# Editing a nanobody against ribosomal protein L6

The target is ribosomal protein L6 from the Terrabacteria group, possibly just one domain of it.

Target sequence: MSRIGKKPIEIPSGVTIDVKDNLVTVKGPKGEDSQLVSKNLKLEQNDNELNVIASENPTKIENQEHGLFRSLIANMVLGVTEGYQKNSSNRRNRI

Starting nanobody, numbered sequentially along the chain: DVQLVESGGGLVQPGGSLRLSCAASESVSSLFRVAWYRQGPGEQRELVAVIFGNGIIAYADSVKGRFTISRDNAKNMVYLLMSNLRPEDTAVYYCNRGGWAPWGQGTQVTVSS

Folding the sequences together gives this model.
Amino acid sequence: MSRIGKKPIEIPSGVTIDVKDNLVTVKGPKGEDSQLVSKNLKLEQNDNELNVIASENPTKIENQEHGLFRSLIANMVLGVTEGYQKNSSNRRNRI
Amino acid sequence: DVQLVESGGGLVQPGGSLRLSCAASESVSSLFRVAWYRQGPGEQRELVAVIFGNGIIAYADSVKGRFTISRDNAKNMVYLLMSNLRPEDTAVYYCNRGGWAPWGQGTQVTVSS
Repeated sequence: MSRIGKKPIEIPSGVTIDVKDNLVTVKGPKGEDSQLVSKNLKLEQNDNELNVIASENPTKIENQEHGLFRSLIANMVLGVTEGYQKNSSNRRNRI
Repeated sequence: DVQLVESGGGLVQPGGSLRLSCAASESVSSLFRVAWYRQGPGEQRELVAVIFGNGIIAYADSVKGRFTISRDNAKNMVYLLMSNLRPEDTAVYYCNRGGWAPWGQGTQVTVSS
């Protein structure tokens, strides 16, 4: 029935997320990052999860934005938690 | 704070190629990520491509297979190589950090015969 936002983003301890007017700010031990999310998407936070939600009848562009922004925010959470130096492996550039 | 300055736009025929450049005022290796956006006539600004500090890359479906984002930490540059350009790629292209940073002037790409 409600399959909007396929996979919630888990918020690890030590990370806080603030959402204001589609601006998502993540703060963690390695820093702080912010992303302005498309106005076509909604953001819902509960205790340990952030959900990126598309409209009920999304256009093709809105579906692309949904996946792209969800993945982007998930990587922001990782970056402020562990830093990109610790996760220097790159799926496209590693053997 | 970090400034990002776009360049490399121009007028190109369909099927042509351009390389856009994004110059950073500070070390690009200290940035979590840099992204390219574009805004066509009468359209909203859209995310086109992103490269993260760990080298993960993502593209909007409309440009996959035609556009390549890359970074050169030694030169403090992020590039967008655009190939097989189409009229619908006509837009002002911007690089930005998360869409919240001040936008630069952008660089105009016009694909027209």

Nothing here is measured in a lab: every structure and every effect is a computed prediction.

## CDR3 and CDR1 along the target's strands

The first design changes W to L at position 100, in CDR3. The tryptophan packs against target L23 and S34 and hydrogen bonds to the S34 backbone. The edit is expected to enhance affinity, and this becomes the running best. Leucine gives up S34 but touches both L23 and L36, while binder N54, A60 and D61 gain contacts elsewhere. A leucine plausibly suits these two aliphatic neighbors, though the gain may not be purely local.

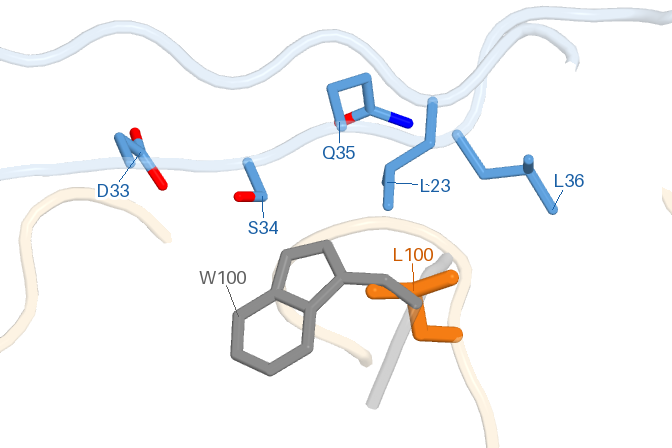
W to L at position 100 beside target L23, S34 and L36, with the old side chain gray, the new one orange and target residues blue. Each close-up shows one of several predicted models, with close polar atoms joined by dashes; the text counts only contacts that most of the models share.

Next comes F to P at position 32, in CDR1, where the ring rests against target G31, E32, D33 and Y84. Predicted affinity is about the same, so F32 stays. Proline keeps only D33 and Y84, suggesting that the other contacts add little.

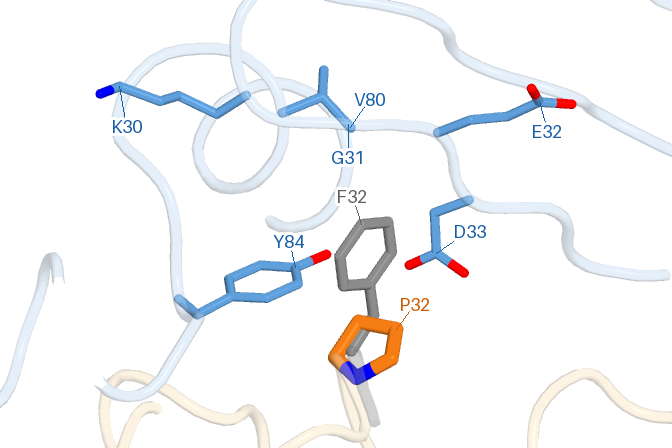
F to P at position 32, with target G31, E32, D33 and Y84.

One residue along, the edit is R to H at position 33. The arginine forms a salt bridge with target D33, hydrogen bonds to Q35 and the S34 backbone, and lies against Q35 and M76. The result is a better predicted binder and the new running best. Histidine hydrogen bonds to D33 and Q35 and packs against L72 and M76. Binder V50 also reaches L72, although N54 loses its backbone bond to Y84. The compact ring seems to serve both the polar strand and the hydrophobic helix, making the salt bridge dispensable.

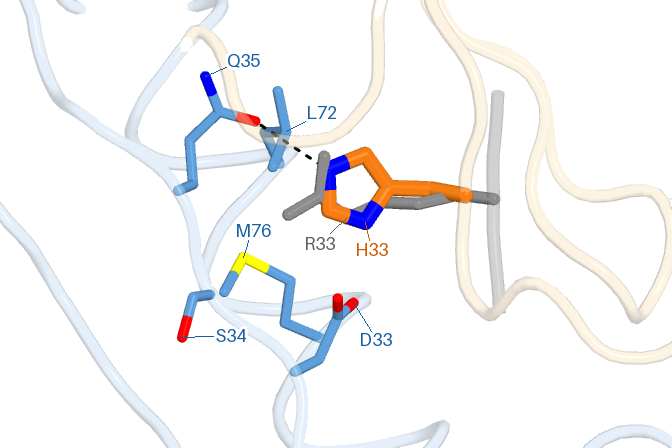
R to H at position 33, with target D33, S34, Q35, L72 and M76.

## CDR2 and CDR1 around the helix and Y84

In CDR2, a design changes N to Y at position 54, which leans on target Y84. No real change in affinity is expected, and N54 is kept. Tyrosine adds target G83, but binder F52 loses Y84, so the two effects may cancel.

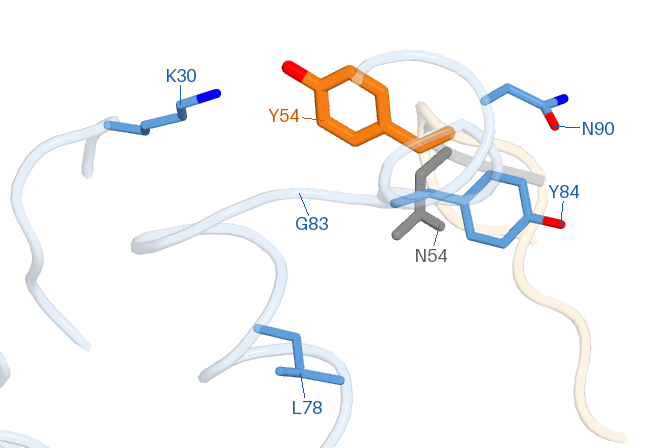
N to Y at position 54, near target G83 and Y84.

The next edit is F to S at position 52, whose ring sits against target L72, N75, M76 and Y84. This is expected to reduce affinity sharply and is dropped. Serine hydrogen bonds to target D33, but the nanobody shifts, and H33 loses both hydrogen bonds and its M76 contact. New packing by binder L47 and V50 does not compensate. Removing the ring probably takes away a hydrophobic support for the whole arrangement.

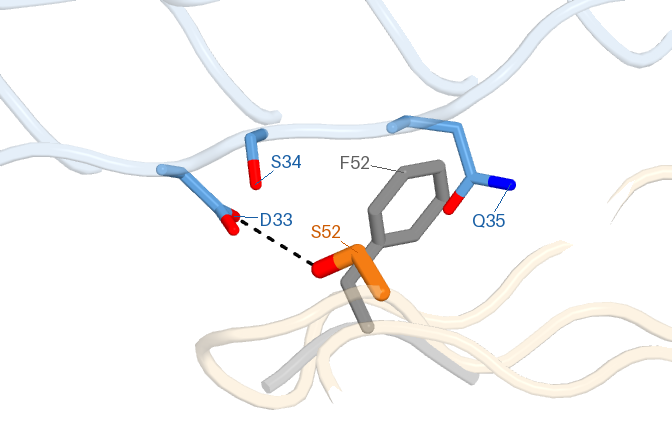
F to S at position 52, with the old binder laid onto the new pose beside target D33, S34 and Q35.

Back in CDR1 comes F to M at position 32. In the running best, this ring touches target D33, G79, V80 and Y84. The design is predicted to bind about equally well and is not adopted. Methionine retains D33 and Y84, and binder H33 slips off L72, apparently at little cost.

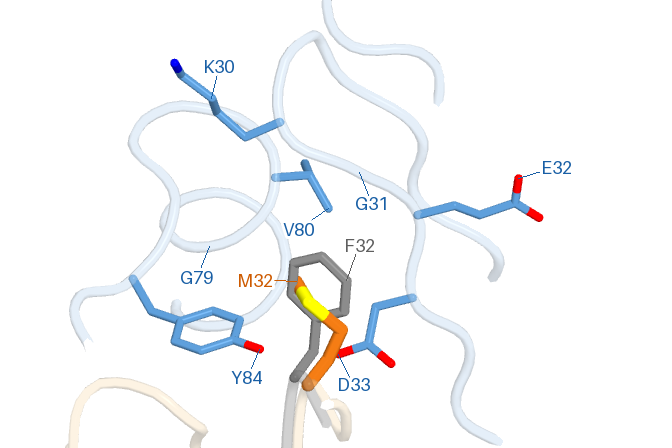
F to M at position 32, with target D33, G79, V80 and Y84.

Another design changes H to N at position 33, where histidine bonds to target D33 and Q35 and touches L72 and M76. It is a far poorer predicted binder, so H33 remains. Asparagine bonds to D33 and the S34 backbone but loses Q35 and the helix, and the framework contacts with target Q64 rearrange. Arginine and histidine both reach Q35 and M76, which suggests that bonding to D33 is not enough.

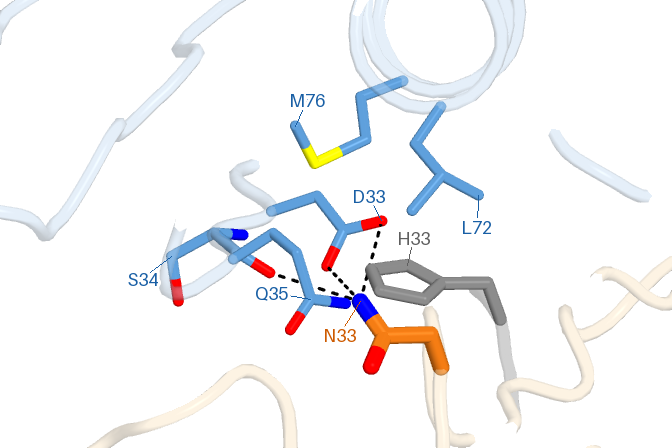
H to N at position 33, with target D33, S34, Q35, L72 and M76.

## CDR2 against the helix face

The edit F to Y at position 52 adds a hydroxyl to the ring that contacts target L72, N75, M76 and Y84. It is expected to hurt considerably and is discarded. Tyrosine hydrogen bonds to the L72 backbone and keeps L72 and N75, but loses M76 and Y84, while binder V50 loses L72. Accommodating the polar tip may pull the ring out of place.

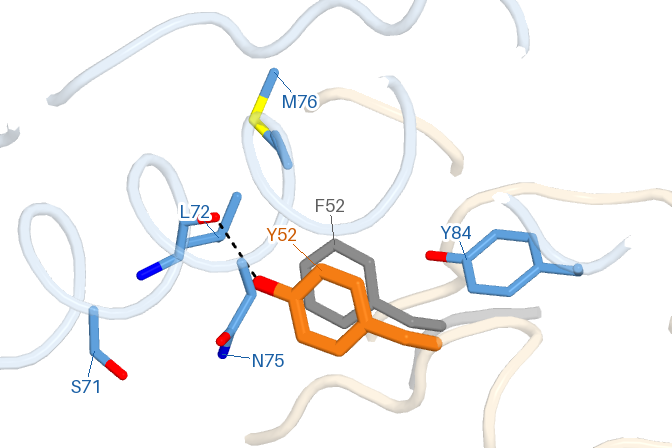
F to Y at position 52, with target L72, N75, M76 and Y84.

With F to L at position 52, a branched side chain replaces that same ring. Affinity is expected to fall, so F52 stays. Leucine holds target L72, N75 and Y84 but misses M76, perhaps because it is too short.

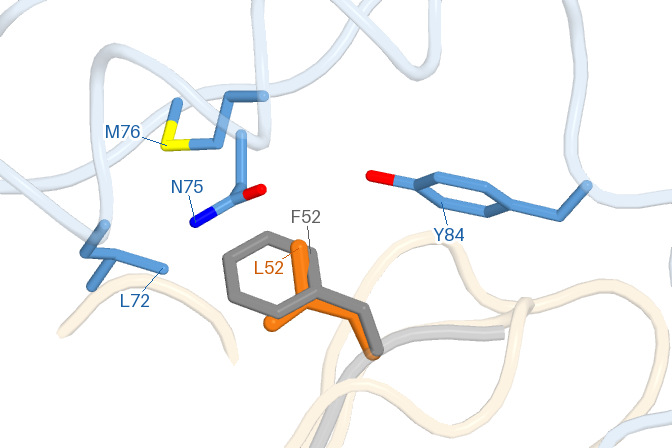
F to L at position 52, with target L72, N75, M76 and Y84.

Then F to W at position 52 puts a larger ring in the spot bordered by those four target residues. This is a poorer predicted binder and is set aside. Tryptophan touches only L72 and N75, so its bulk probably keeps it from settling against M76.

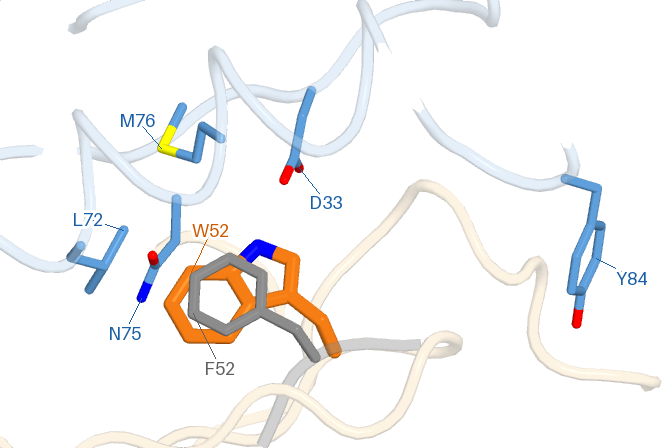
F to W at position 52, with target D33, L72, N75, M76 and Y84.

Farther along CDR2 comes A to L at position 58, where alanine only grazes target L68 and S71. The edit is expected to help and joins the running best. Leucine packs against S71 and L72, likely filling space along the helix that alanine leaves empty.

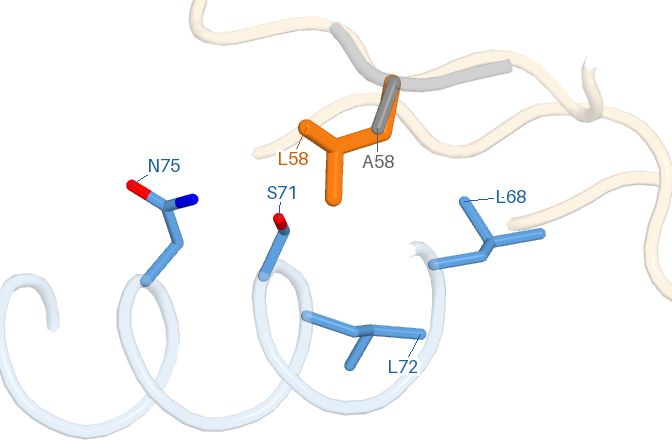
A to L at position 58, with target L68, S71, L72 and N75.

## Hydrophobic contacts across the three loops

A design now changes L to W at position 100, restoring the starting residue where leucine touches target L23 and L36. Predicted affinity holds roughly steady, and L100 is retained. Tryptophan recovers its packing on L23 and S34 and its bond to the S34 backbone. Leucine's earlier advantage may therefore depend on the rest of the binder; the contacts do not explain the difference.

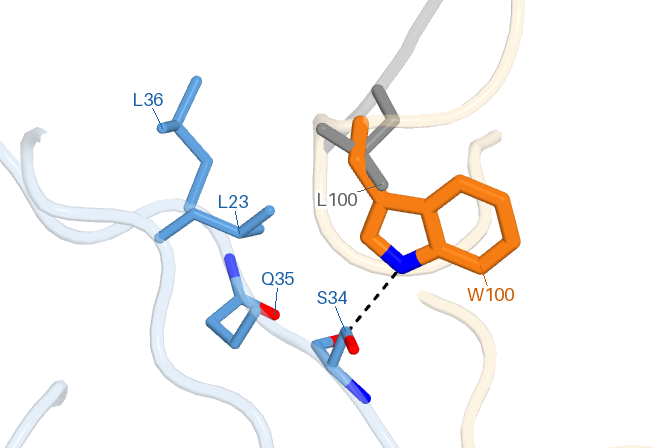
L to W at position 100, with target L23, S34, Q35 and L36.

Next is F to M at position 52, where the ring now contacts target L72, N75 and M76. The expected effect is neutral, and the running best keeps F52. Methionine preserves all three contacts. Every substitute that lowers predicted affinity here loses M76, so reaching it with a nonpolar side chain appears to matter more than being aromatic.

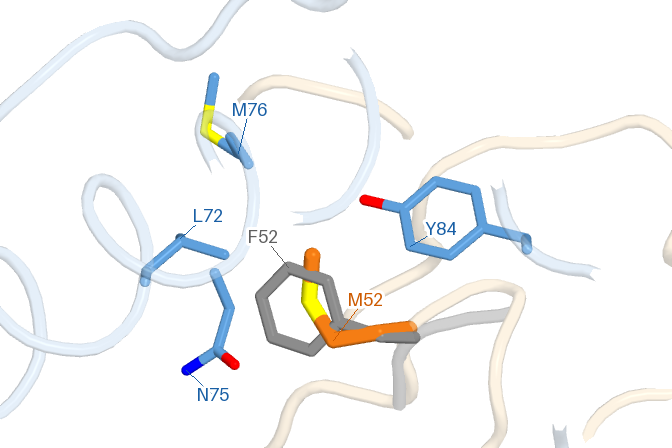
F to M at position 52, with target L72, N75, M76 and Y84.

The following design changes L to Y at position 58, which lies against target S71 and L72. A large drop in affinity is predicted, so L58 stays. Tyrosine keeps both contacts and adds L68 and a hydrogen bond to the S71 backbone. However, binder H33 loses L72 and S62 loses its backbone bond to target Q64. The bigger side chain may disturb the fit elsewhere, outweighing its local gains.

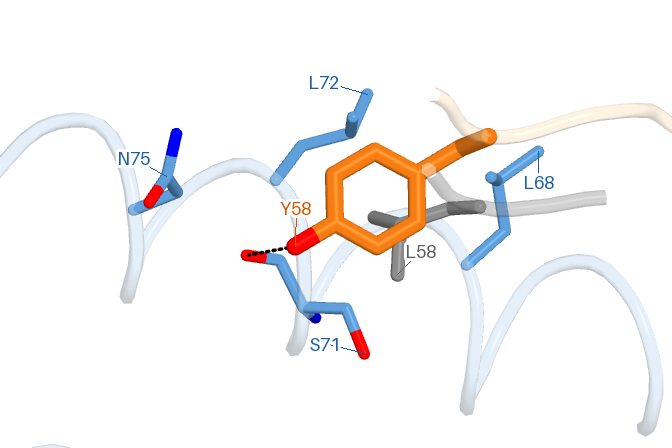
L to Y at position 58, with target L68, S71, L72 and N75.

In CDR1, the edit is F to L at position 32, whose ring now touches target G31, D33, G79 and V80. It is expected neither to help nor to hurt and is not carried forward. Like proline and methionine, leucine rests on D33 and Y84, suggesting a permissive site.

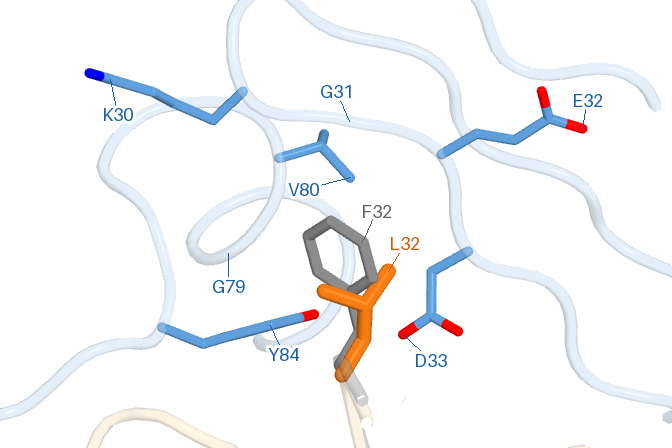
F to L at position 32, with target G31, D33, G79, V80 and Y84.

A further design changes G to A at position 53, in CDR2, where glycine just brushes target Y84. Predicted affinity is essentially unchanged, and G53 remains. Alanine makes no lasting contact with the target, so its methyl probably has little to contribute.

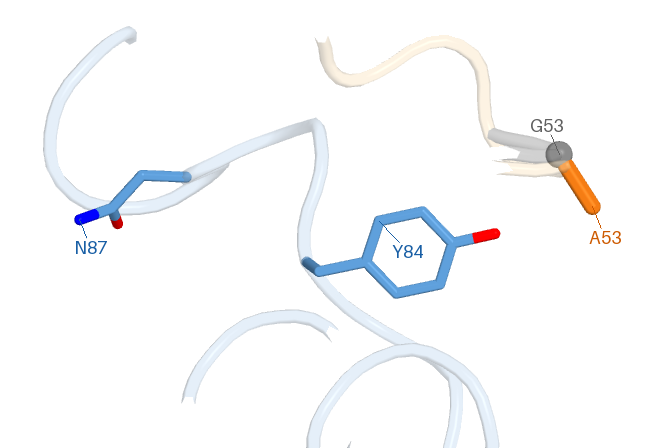
G to A at position 53, near target Y84 and N87.

## What the target wants from a binder

The best design overall carries W to L at position 100, R to H at position 33 and A to L at position 58. It is a far better predicted binder than the start, and its interface is modelled with confidence.

Final sequence: DVQLVESGGGLVQPGGSLRLSCAASESVSSLFHVAWYRQGPGEQRELVAVIFGNGIILYADSVKGRFTISRDNAKNMVYLLMSNLRPEDTAVYYCNRGGLAPWGQGTQVTVSS

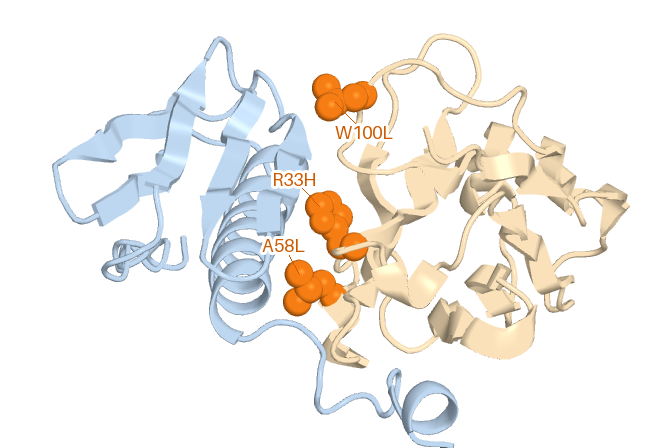
The whole final complex, with the target pale blue, the binder pale orange and side chains that differ from the start as orange spheres.

The predictions favor well-fitted nonpolar side chains against the target helix around L72 and M76. Binder position 52 does best with phenylalanine or methionine, which reach M76, and position 58 with leucine. Position 33 favors histidine, which links that helix to hydrogen bonds with target D33 and Q35. Position 100 suits a hydrophobic residue against target L23, either leucine or, with the other edits present, tryptophan.

Several untested binder residues also support the modelled interface. Y37 bonds to target Q35, and the G98 backbone to Q35 and L36. L47 covers target L68 and F69, V50 and I56 meet L72 and N75 respectively, and the backbones of D61 and S62 bond to Q64. Binder positions 32, 53 and 54 tolerate the edits tried but gain nothing from them.

The predictions argue most strongly against serine or tyrosine at 52, asparagine at 33 and tyrosine at 58, and less strongly against leucine or tryptophan at 52. Each of the four costliest edits forms a new hydrogen bond, so such a bond seems a poor trade when it disturbs the packing on the helix.